Q: The target is a universal stress protein from Nitrospirota, and the binder is a nanobody. Each chain is numbered straight along the sequence shown.
Target: MKINTILVPTDFSELSNEAVDYAFSMAKRIGAKMVFMHTLEWPDHPDEMTPMADEGYAFMKDRGNAMLHDLVEQAEKEGLEASALLADGVPFVEIIQGARKHNADLIIMGTHGRTGFSHVMMGSQAEKVVRQAPCPVLTIKSPQHVFTPA
Starting nanobody: QVQLQESGGGLVQAGGSLRLSCAASERNFKYLTLGWFRQGPGKEREFAAAIGSSAGKTYYADSVKGRFTISRDNDKNTVYLQMNSLKPDDTAVYYCAASQIINSPNVDEPEDYDYWGQGTQVTVSS

Predicted starting complex, target first:
Amino acid sequence: MKINTILVPTDFSELSNEAVDYAFSMAKRIGAKMVFMHTLEWPDHPDEMTPMADEGYAFMKDRGNAMLHDLVEQAEKEGLEASALLADGVPFVEIIQGARKHNADLIIMGTHGRTGFSHVMMGSQAEKVVRQAPCPVLTIKSPQHVFTPA
Amino acid sequence: QVQLQESGGGLVQAGGSLRLSCAASERNFKYLTLGWFRQGPGKEREFAAAIGSSAGKTYYADSVKGRFTISRDNDKNTVYLQMNSLKPDDTAVYYCAASQIINSPNVDEPEDYDYWGQGTQVTVSS
Repeated sequence: MKINTILVPTDFSELSNEAVDYAFSMAKRIGAKMVFMHTLEWPDHPDEMTPMADEGYAFMKDRGNAMLHDLVEQAEKEGLEASALLADGVPFVEIIQGARKHNADLIIMGTHGRTGFSHVMMGSQAEKVVRQAPCPVLTIKSPQHVFTPA
Repeated sequence: QVQLQESGGGLVQAGGSLRLSCAASERNFKYLTLGWFRQGPGKEREFAAAIGSSAGKTYYADSVKGRFTISRDNDKNTVYLQMNSLKPDDTAVYYCAASQIINSPNVDEPEDYDYWGQGTQVTVSS
């Protein structure tokens, strides 16, 4: 199997950063390109017309773009090809659409997001990506997220 | 929404120069990939030049390489196209375009651009 493009969803959490590190290592070894992706979960886009909501959204968008840009710069300094996309919506939906748009051959992601519970083996967004992705999914698990069957 | 407004088009003699500008209404302008496309009479829209957000990489169609220079001023939210040694074949409506993909690998594909200006006419007389 040839892997040319790796989609790397991130919410910039500790676990997500471990997935990013794994993706860098793999991309170096196999010569793959990376597409980093973050989804803003702003519940309603600024069709809610308050100036405060607009400013909050713009701030989150600026922060997301800055962090993604830093990842792309890091990849380029290491001699890797990378691009990034800031998406708007439900994370698993946007991840699956991004995988299709970029013809991803592999998705590397964490098992939990920023709000994931330690007692759950896999967060709800990651589970949905695994079930519905158009390509293989490699999930990175924190040692601290241990599933204990009864 | 990103709004793009081109200016600087006009009539110029062959061998002359023009500088196009495109102002963007976007707080996050510095992360956009920016491109210039052109459409001659009866032709499809074709790629001319693009500039990425990372490392300031620039890209040119073979037909304009060495004659056109793309640049950006992130403080003014503006992208420029300096066109030198103009030829009659450069006559076209020039469109500014922007993509939200950081460091897009497909800068010459119109489908990868999310926002478009209304265009400015450049006419190069013999």
All the structures and binding outcomes discussed here are computed predictions, not measurements. The first mutant combines E26L, Y31L and N103K. In the starting design, binder E26 only grazes target K61. Binder Y31 lies against target N65, A66 and H69. Binder N103 rests on target V72, and its side chain hydrogen-bonds to E76 and to the backbone of A82. Any binding penalty from the three swaps together?

A: Yes, a large one is predicted, so the starting design remains the best design so far. The model settles on no reliable bound arrangement, leaving no new contacts to read. The trio removes an aromatic ring, an acid and an amide at once, and this result can't say which loss matters most.

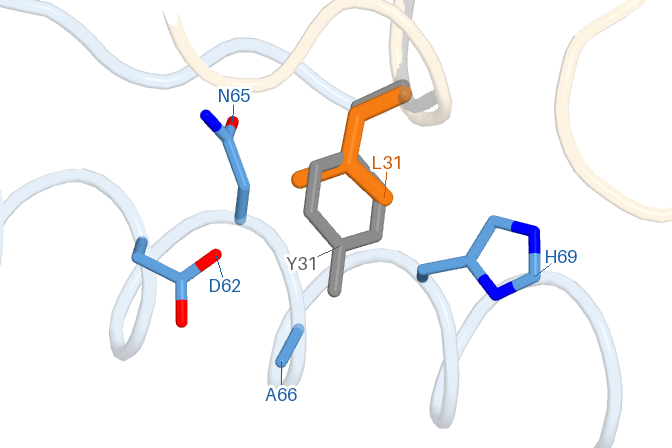
Y31L with target residues D62, N65, A66 and H69; the old side chain is gray, the new one orange and the target's residues blue. Only one of the repeated predictions is pictured each time, with dashes for its possible hydrogen bonds; the text counts only contacts that most of the models share.

Q: Next, N28S plus S54P. Binder N28 makes only light contact with target K61, D62 and N65, while binder S54 hydrogen-bonds to target E76. Is the N28S + S54P variant going to bind the target worse?

A: No, about equally, by prediction, so the best design so far doesn't change. S28 keeps the same light contacts. P54 can't keep the side-chain hydrogen bond, but it now sits against H69, V72, E73 and E76. That added surface contact probably offsets the lost bond.

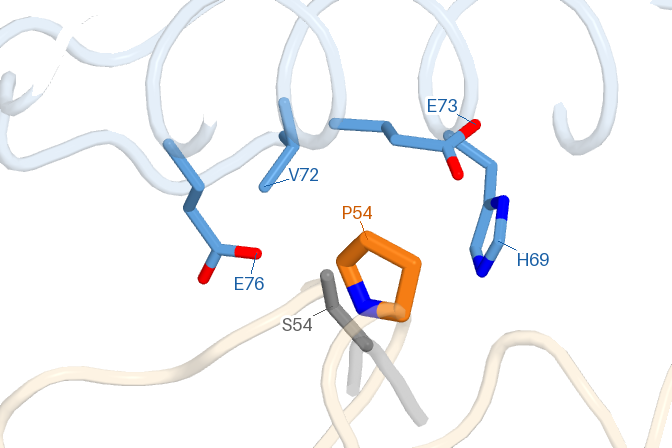
S54P with target residues H69, V72, E73 and E76.

Q: Now Y31D plus A55Y. Binder Y31 still covers target N65, A66 and H69, and binder A55 just touches target E76. Will the target be bound less tightly after these two swaps?

A: Yes, far less tightly, according to the prediction, and the pair is dropped. Again there is no dependable pose to inspect. Y31D trades a broad aromatic ring for a small charged group, which may leave that patch poorly covered, but A55Y changed too, so the blame can't be assigned.

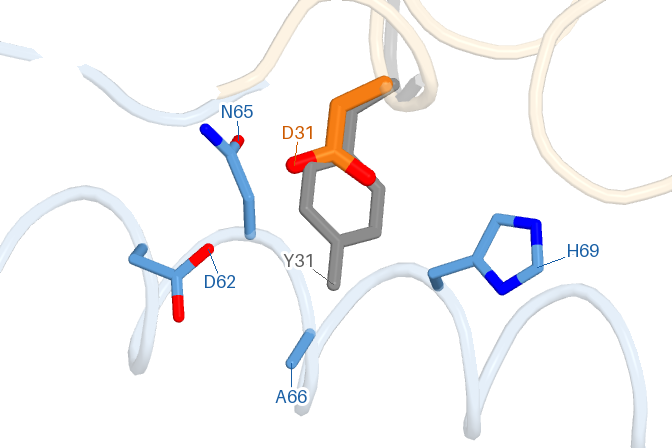
Y31D with target residues D62, N65, A66 and H69.

Q: The next mutant has N28D, Q100I and N103W. Binder N28 has its light contacts with target K61, D62 and N65, and binder Q100 has similarly light ones with K61, A84 and L86. Binder N103 rests on V72 and hydrogen-bonds to E76 and the A82 backbone. Any binding penalty from this set?

A: Yes, a severe one is expected, and the best design so far stays in place. No trustworthy pose emerges. Tryptophan is much bulkier than asparagine and lacks its amide, so N103W is a plausible contributor, though the three swaps aren't separated.

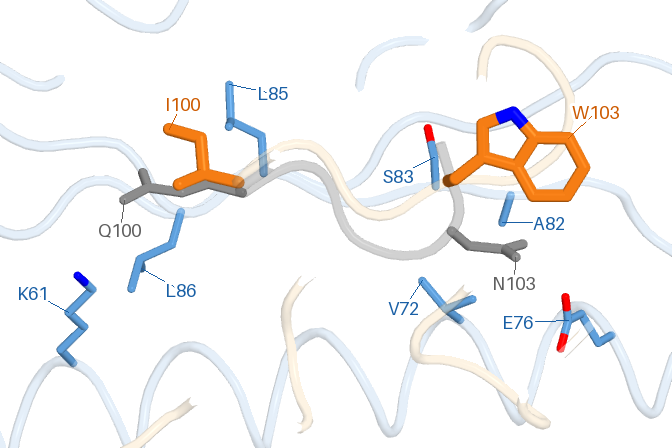
N103W and Q100I with target residues K61, V72, E76, A82, S83, L85 and L86.

Q: A single swap next: E26D. Binder E26 only skims target K61. Is the E26D variant going to bind the target worse?

A: No, it is predicted to bind about equally well, so nothing is carried forward. D26 has no steady contact with the target. Aspartate keeps the negative charge on a shorter side chain, and the contact it gives up was slight to begin with.

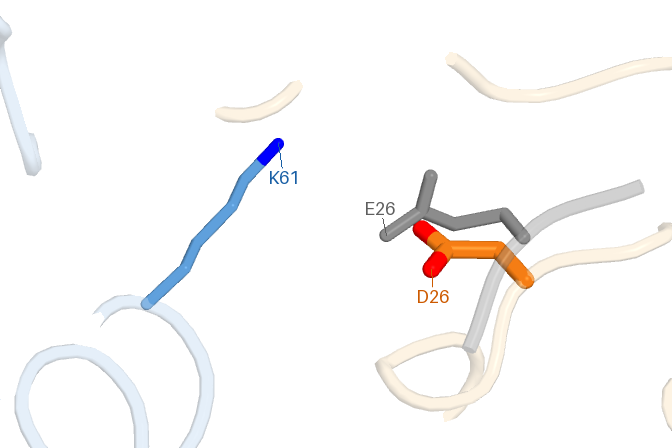
E26D with target residue K61.

Q: Then Y31N with I101F. Binder Y31 lies against target N65, A66 and H69. Binder I101 has only glancing contact with S83, A84, L85, K101 and H102. Will the target be bound less tightly after this pair?

A: Yes, much less tightly in the prediction, so the pair is rejected. The model gives no firm pose. Asparagine is smaller than tyrosine and has no ring, which may cost contact with the helix, but the effect of I101F can't be told apart here.

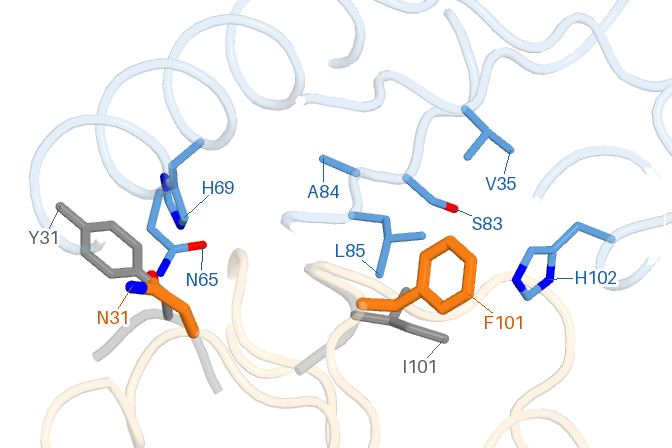
I101F and Y31N with target residues V35, N65, H69, S83, A84, L85 and H102.

Q: What about I101L plus I102L? Binder I101 has those same glancing contacts. Binder I102 is more buried: it sits against target L68, H69, V72 and A84, and its backbone hydrogen-bonds with the backbone of A84. Any binding penalty from two such mild swaps?

A: Yes, and a large one is predicted, so the best design so far is kept. No pose is reliable enough to show what moved. Leucine is as greasy as isoleucine but differently branched, so shape may matter here more than greasiness. Which position is responsible remains open.

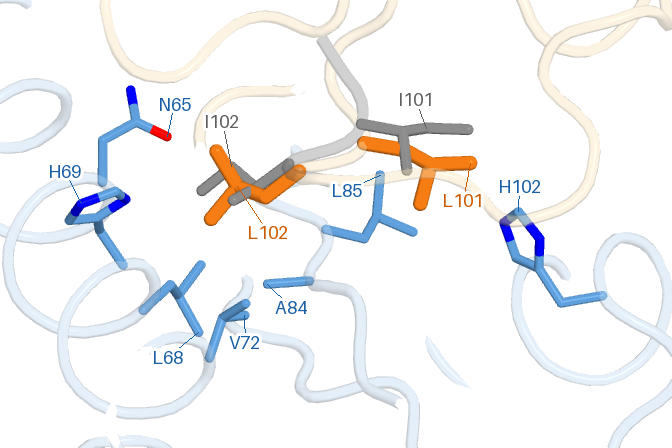
I102L and I101L with target residues N65, L68, H69, V72, A84, L85 and H102.

Q: Another triple: N28S, S53R and D108S. Binder N28 lightly meets target K61, D62 and N65, binder S53 just reaches H69, and binder D108 has no steady target contact. Is this variant going to bind the target worse?

A: Yes, far worse, the prediction says, and it goes no further. There is no confident arrangement to examine. N28S was tolerated alongside S54P, so suspicion shifts to S53R or D108S, but the old contacts don't explain so large a drop.

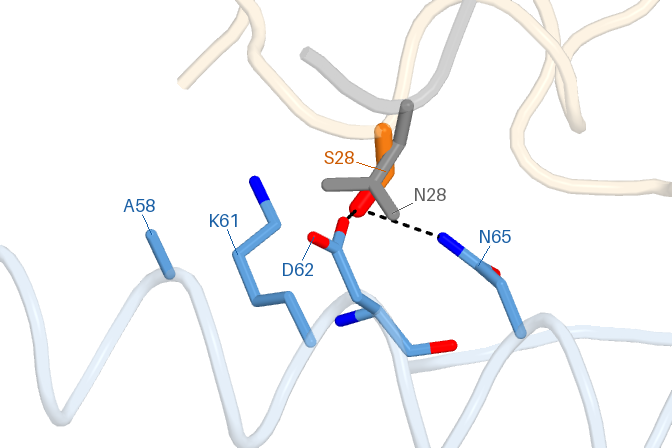
N28S with target residues A58, K61, D62 and N65.

Q: N28S returns, now with I102V. Binder N28 has its usual light contacts, and binder I102 fills the space against target L68, H69, V72 and A84 while pairing with the A84 backbone. Will the target be bound less tightly after these swaps?

A: Yes, far less tightly, as modelled, so the best design so far is unchanged. The pose is again unreliable. Valine is slightly smaller than isoleucine, so it may fill the greasy spot less well. N28S did no evident harm in its first pairing, but I102V hasn't been tried alone.

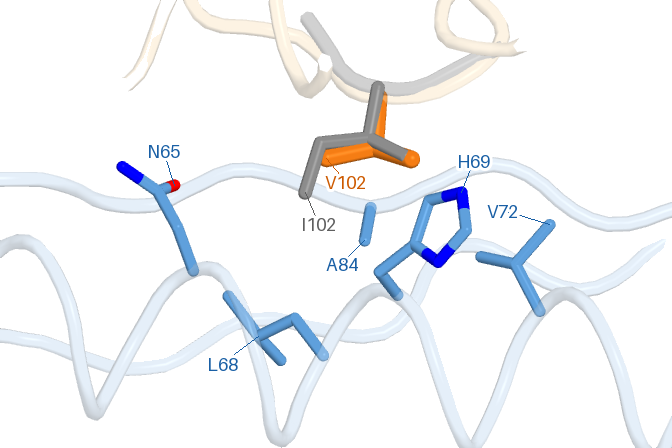
I102V with target residues N65, L68, H69, V72 and A84.

Q: Y31N by itself, then. Binder Y31 is the residue lying against target N65, A66 and H69. Any binding penalty from Y31N?

A: Yes, a large predicted penalty, this time with nothing else to blame. The model finds no solid pose. Asparagine is polar and much smaller, so the likely loss is the tyrosine ring's broad contact with the helix. Every replacement tried at 31 lacks that ring.

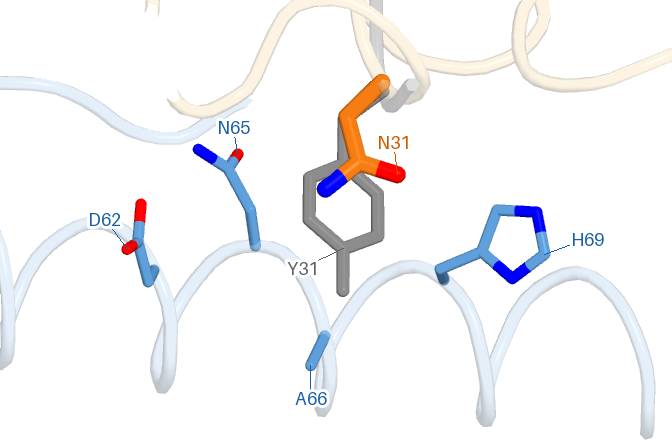
Y31N with target residues D62, N65, A66 and H69.

Q: Next, I101E alone. Binder I101 has only light contact with target S83, A84, L85, K101 and H102. Is the I101E variant going to bind the target worse?

A: No, better, by prediction, and I101E is carried forward in the best design so far. E101 hydrogen-bonds to S83 and H102, rests against both, and forms a salt bridge with K101. Binder N103 loses its bond to the A82 backbone in this model. An acid probably suits this polar, partly positive spot better than a greasy side chain does.

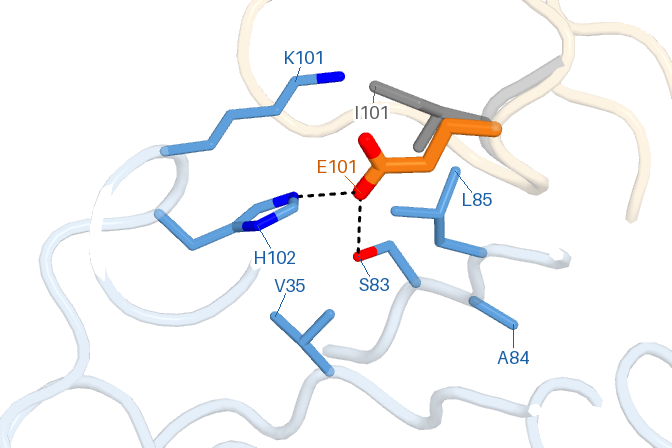
I101E with target residues V35, S83, A84, L85, K101 and H102.

Q: On top of I101E come N28D and P105M. Binder N28 lightly touches target K61, D62 and N65, and binder P105 does the same with K33, S83 and H102. Will the target be bound less tightly after this pair?

A: No, more tightly, the prediction says, so both swaps join the best design so far. M105 lies against K33, E81, A82 and S83, where its longer side chain probably covers more surface. D28 sits near D62, a like-charge clash on paper, while binder E26 gains a salt bridge with K61. E101 loses its salt bridge with K101. The two swaps' shares can't be separated.

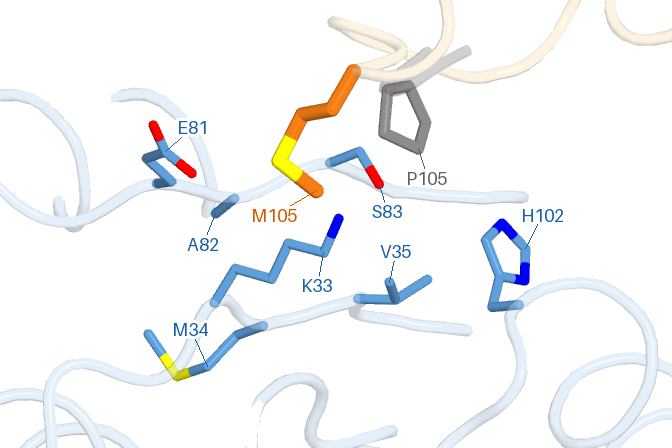
P105M with target residues K33, M34, V35, E81, A82, S83 and H102.

Q: Now S53G and A55K. Binder S53 just reaches target H69, and binder A55 just reaches E76. Any binding penalty from these?

A: Yes, a plain one is predicted, and the pair is left out. G53 still grazes H69. K55 comes near E73 and E76 but forms no salt bridge with either. D28 gains a hydrogen bond to N65, while E101 loses contact with S83 and I102 loses contact with N65. Those small shifts don't clearly explain the result.

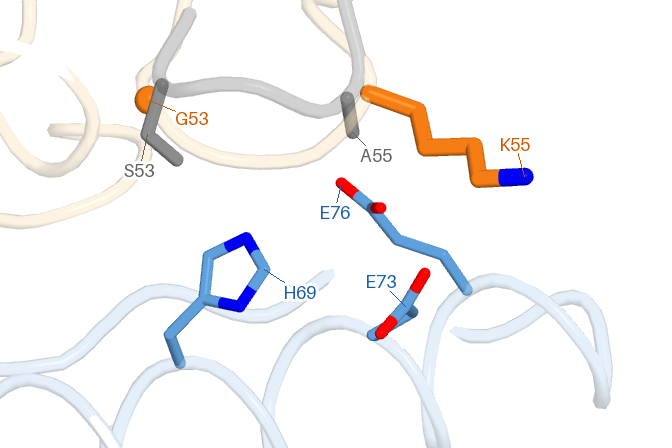
A55K and S53G with target residues H69, E73 and E76.

Q: N103T alone. Binder N103 rests on target V72 and hydrogen-bonds to E76 and the A82 backbone. Is the N103T variant going to bind the target worse?

A: Yes, far worse, by prediction, so N103 stays. T103 keeps the contact with V72 but loses both hydrogen bonds. E101 regains its salt bridge with K101 and touches L85, which evidently doesn't compensate. Threonine is shorter and has no amide, the likely reason the bonds go.

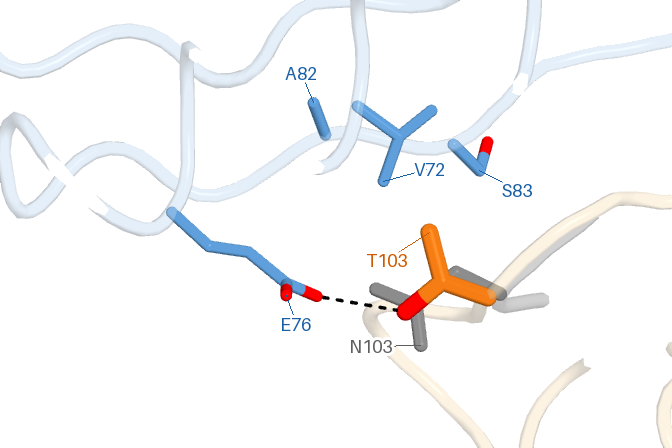
N103T with target residues V72, E76, A82 and S83.

Q: And G52R, Q100K and D112W together? Binder G52 and D112 have no steady target contact, and binder Q100 only grazes target K61 and A84. Will the target be bound less tightly after these?

A: No, more tightly, as predicted, and all three are carried forward. R52 forms a salt bridge with E81, W112 lies against K101 and H102, and D28 hydrogen-bonds to N65. K100 still makes only light contact, now with A84 and L85. Opposite charge at 52 and a broad aromatic surface at 112 probably help, but the swaps weren't tested singly.

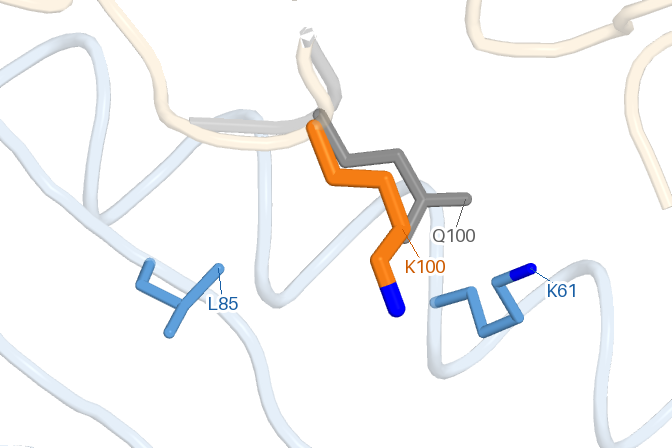
Q100K with target residues K61 and L85.

Q: Which design ends up best, and how does it compare with the start?

A: The last mutant, carrying G52R, N28D, Q100K, I101E, P105M and D112W, is predicted to bind far better than the starting design.
Final nanobody: QVQLQESGGGLVQAGGSLRLSCAASERDFKYLTLGWFRQGPGKEREFAAAIRSSAGKTYYADSVKGRFTISRDNDKNTVYLQMNSLKPDDTAVYYCAASKEINSMNVDEPEWYDYWGQGTQVTVSS

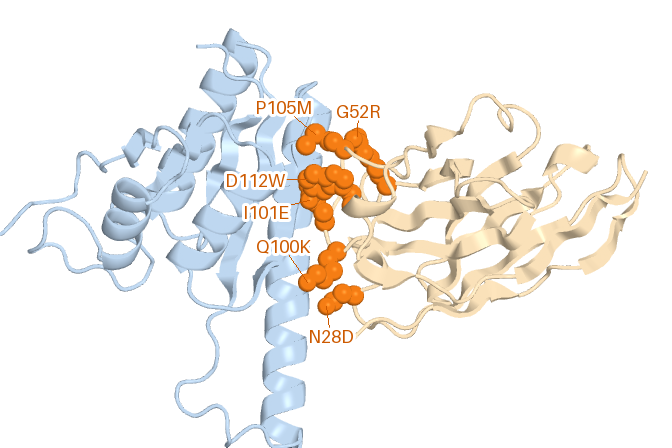
The whole final complex, with the target pale blue, the binder pale orange and the side chains that differ from the start as orange spheres.

Q: So what does this target want from a binder?

A: The predictions favor a tyrosine at 31, against N65, A66 and H69; losing its ring in Y31N alone was enough for a large drop. They favor asparagine at 103, whose side chain bonds to E76 and the A82 backbone; threonine fails alone, and lysine and tryptophan failed in company. Isoleucine at 102 looks best kept in the greasy spot around L68, H69 and A84, though leucine and valine were tried only beside other swaps.

At 101, an acid suits S83 and H102, as the single swap shows. Arginine at 52 facing E81, methionine at 105 near K33 and E81, and tryptophan at 112 over K101 and H102 all look useful, but each arrived with other swaps. R27, never changed, pairs with E55 and touches A58. Position 54 seems more forgiving, since serine and proline came out level.

What to avoid, then, is shrinking the ring at 31 or giving up the amide at 103. Lysine at 55 is doubtful even with acids nearby, because its only trial, shared with S53G, came out worse.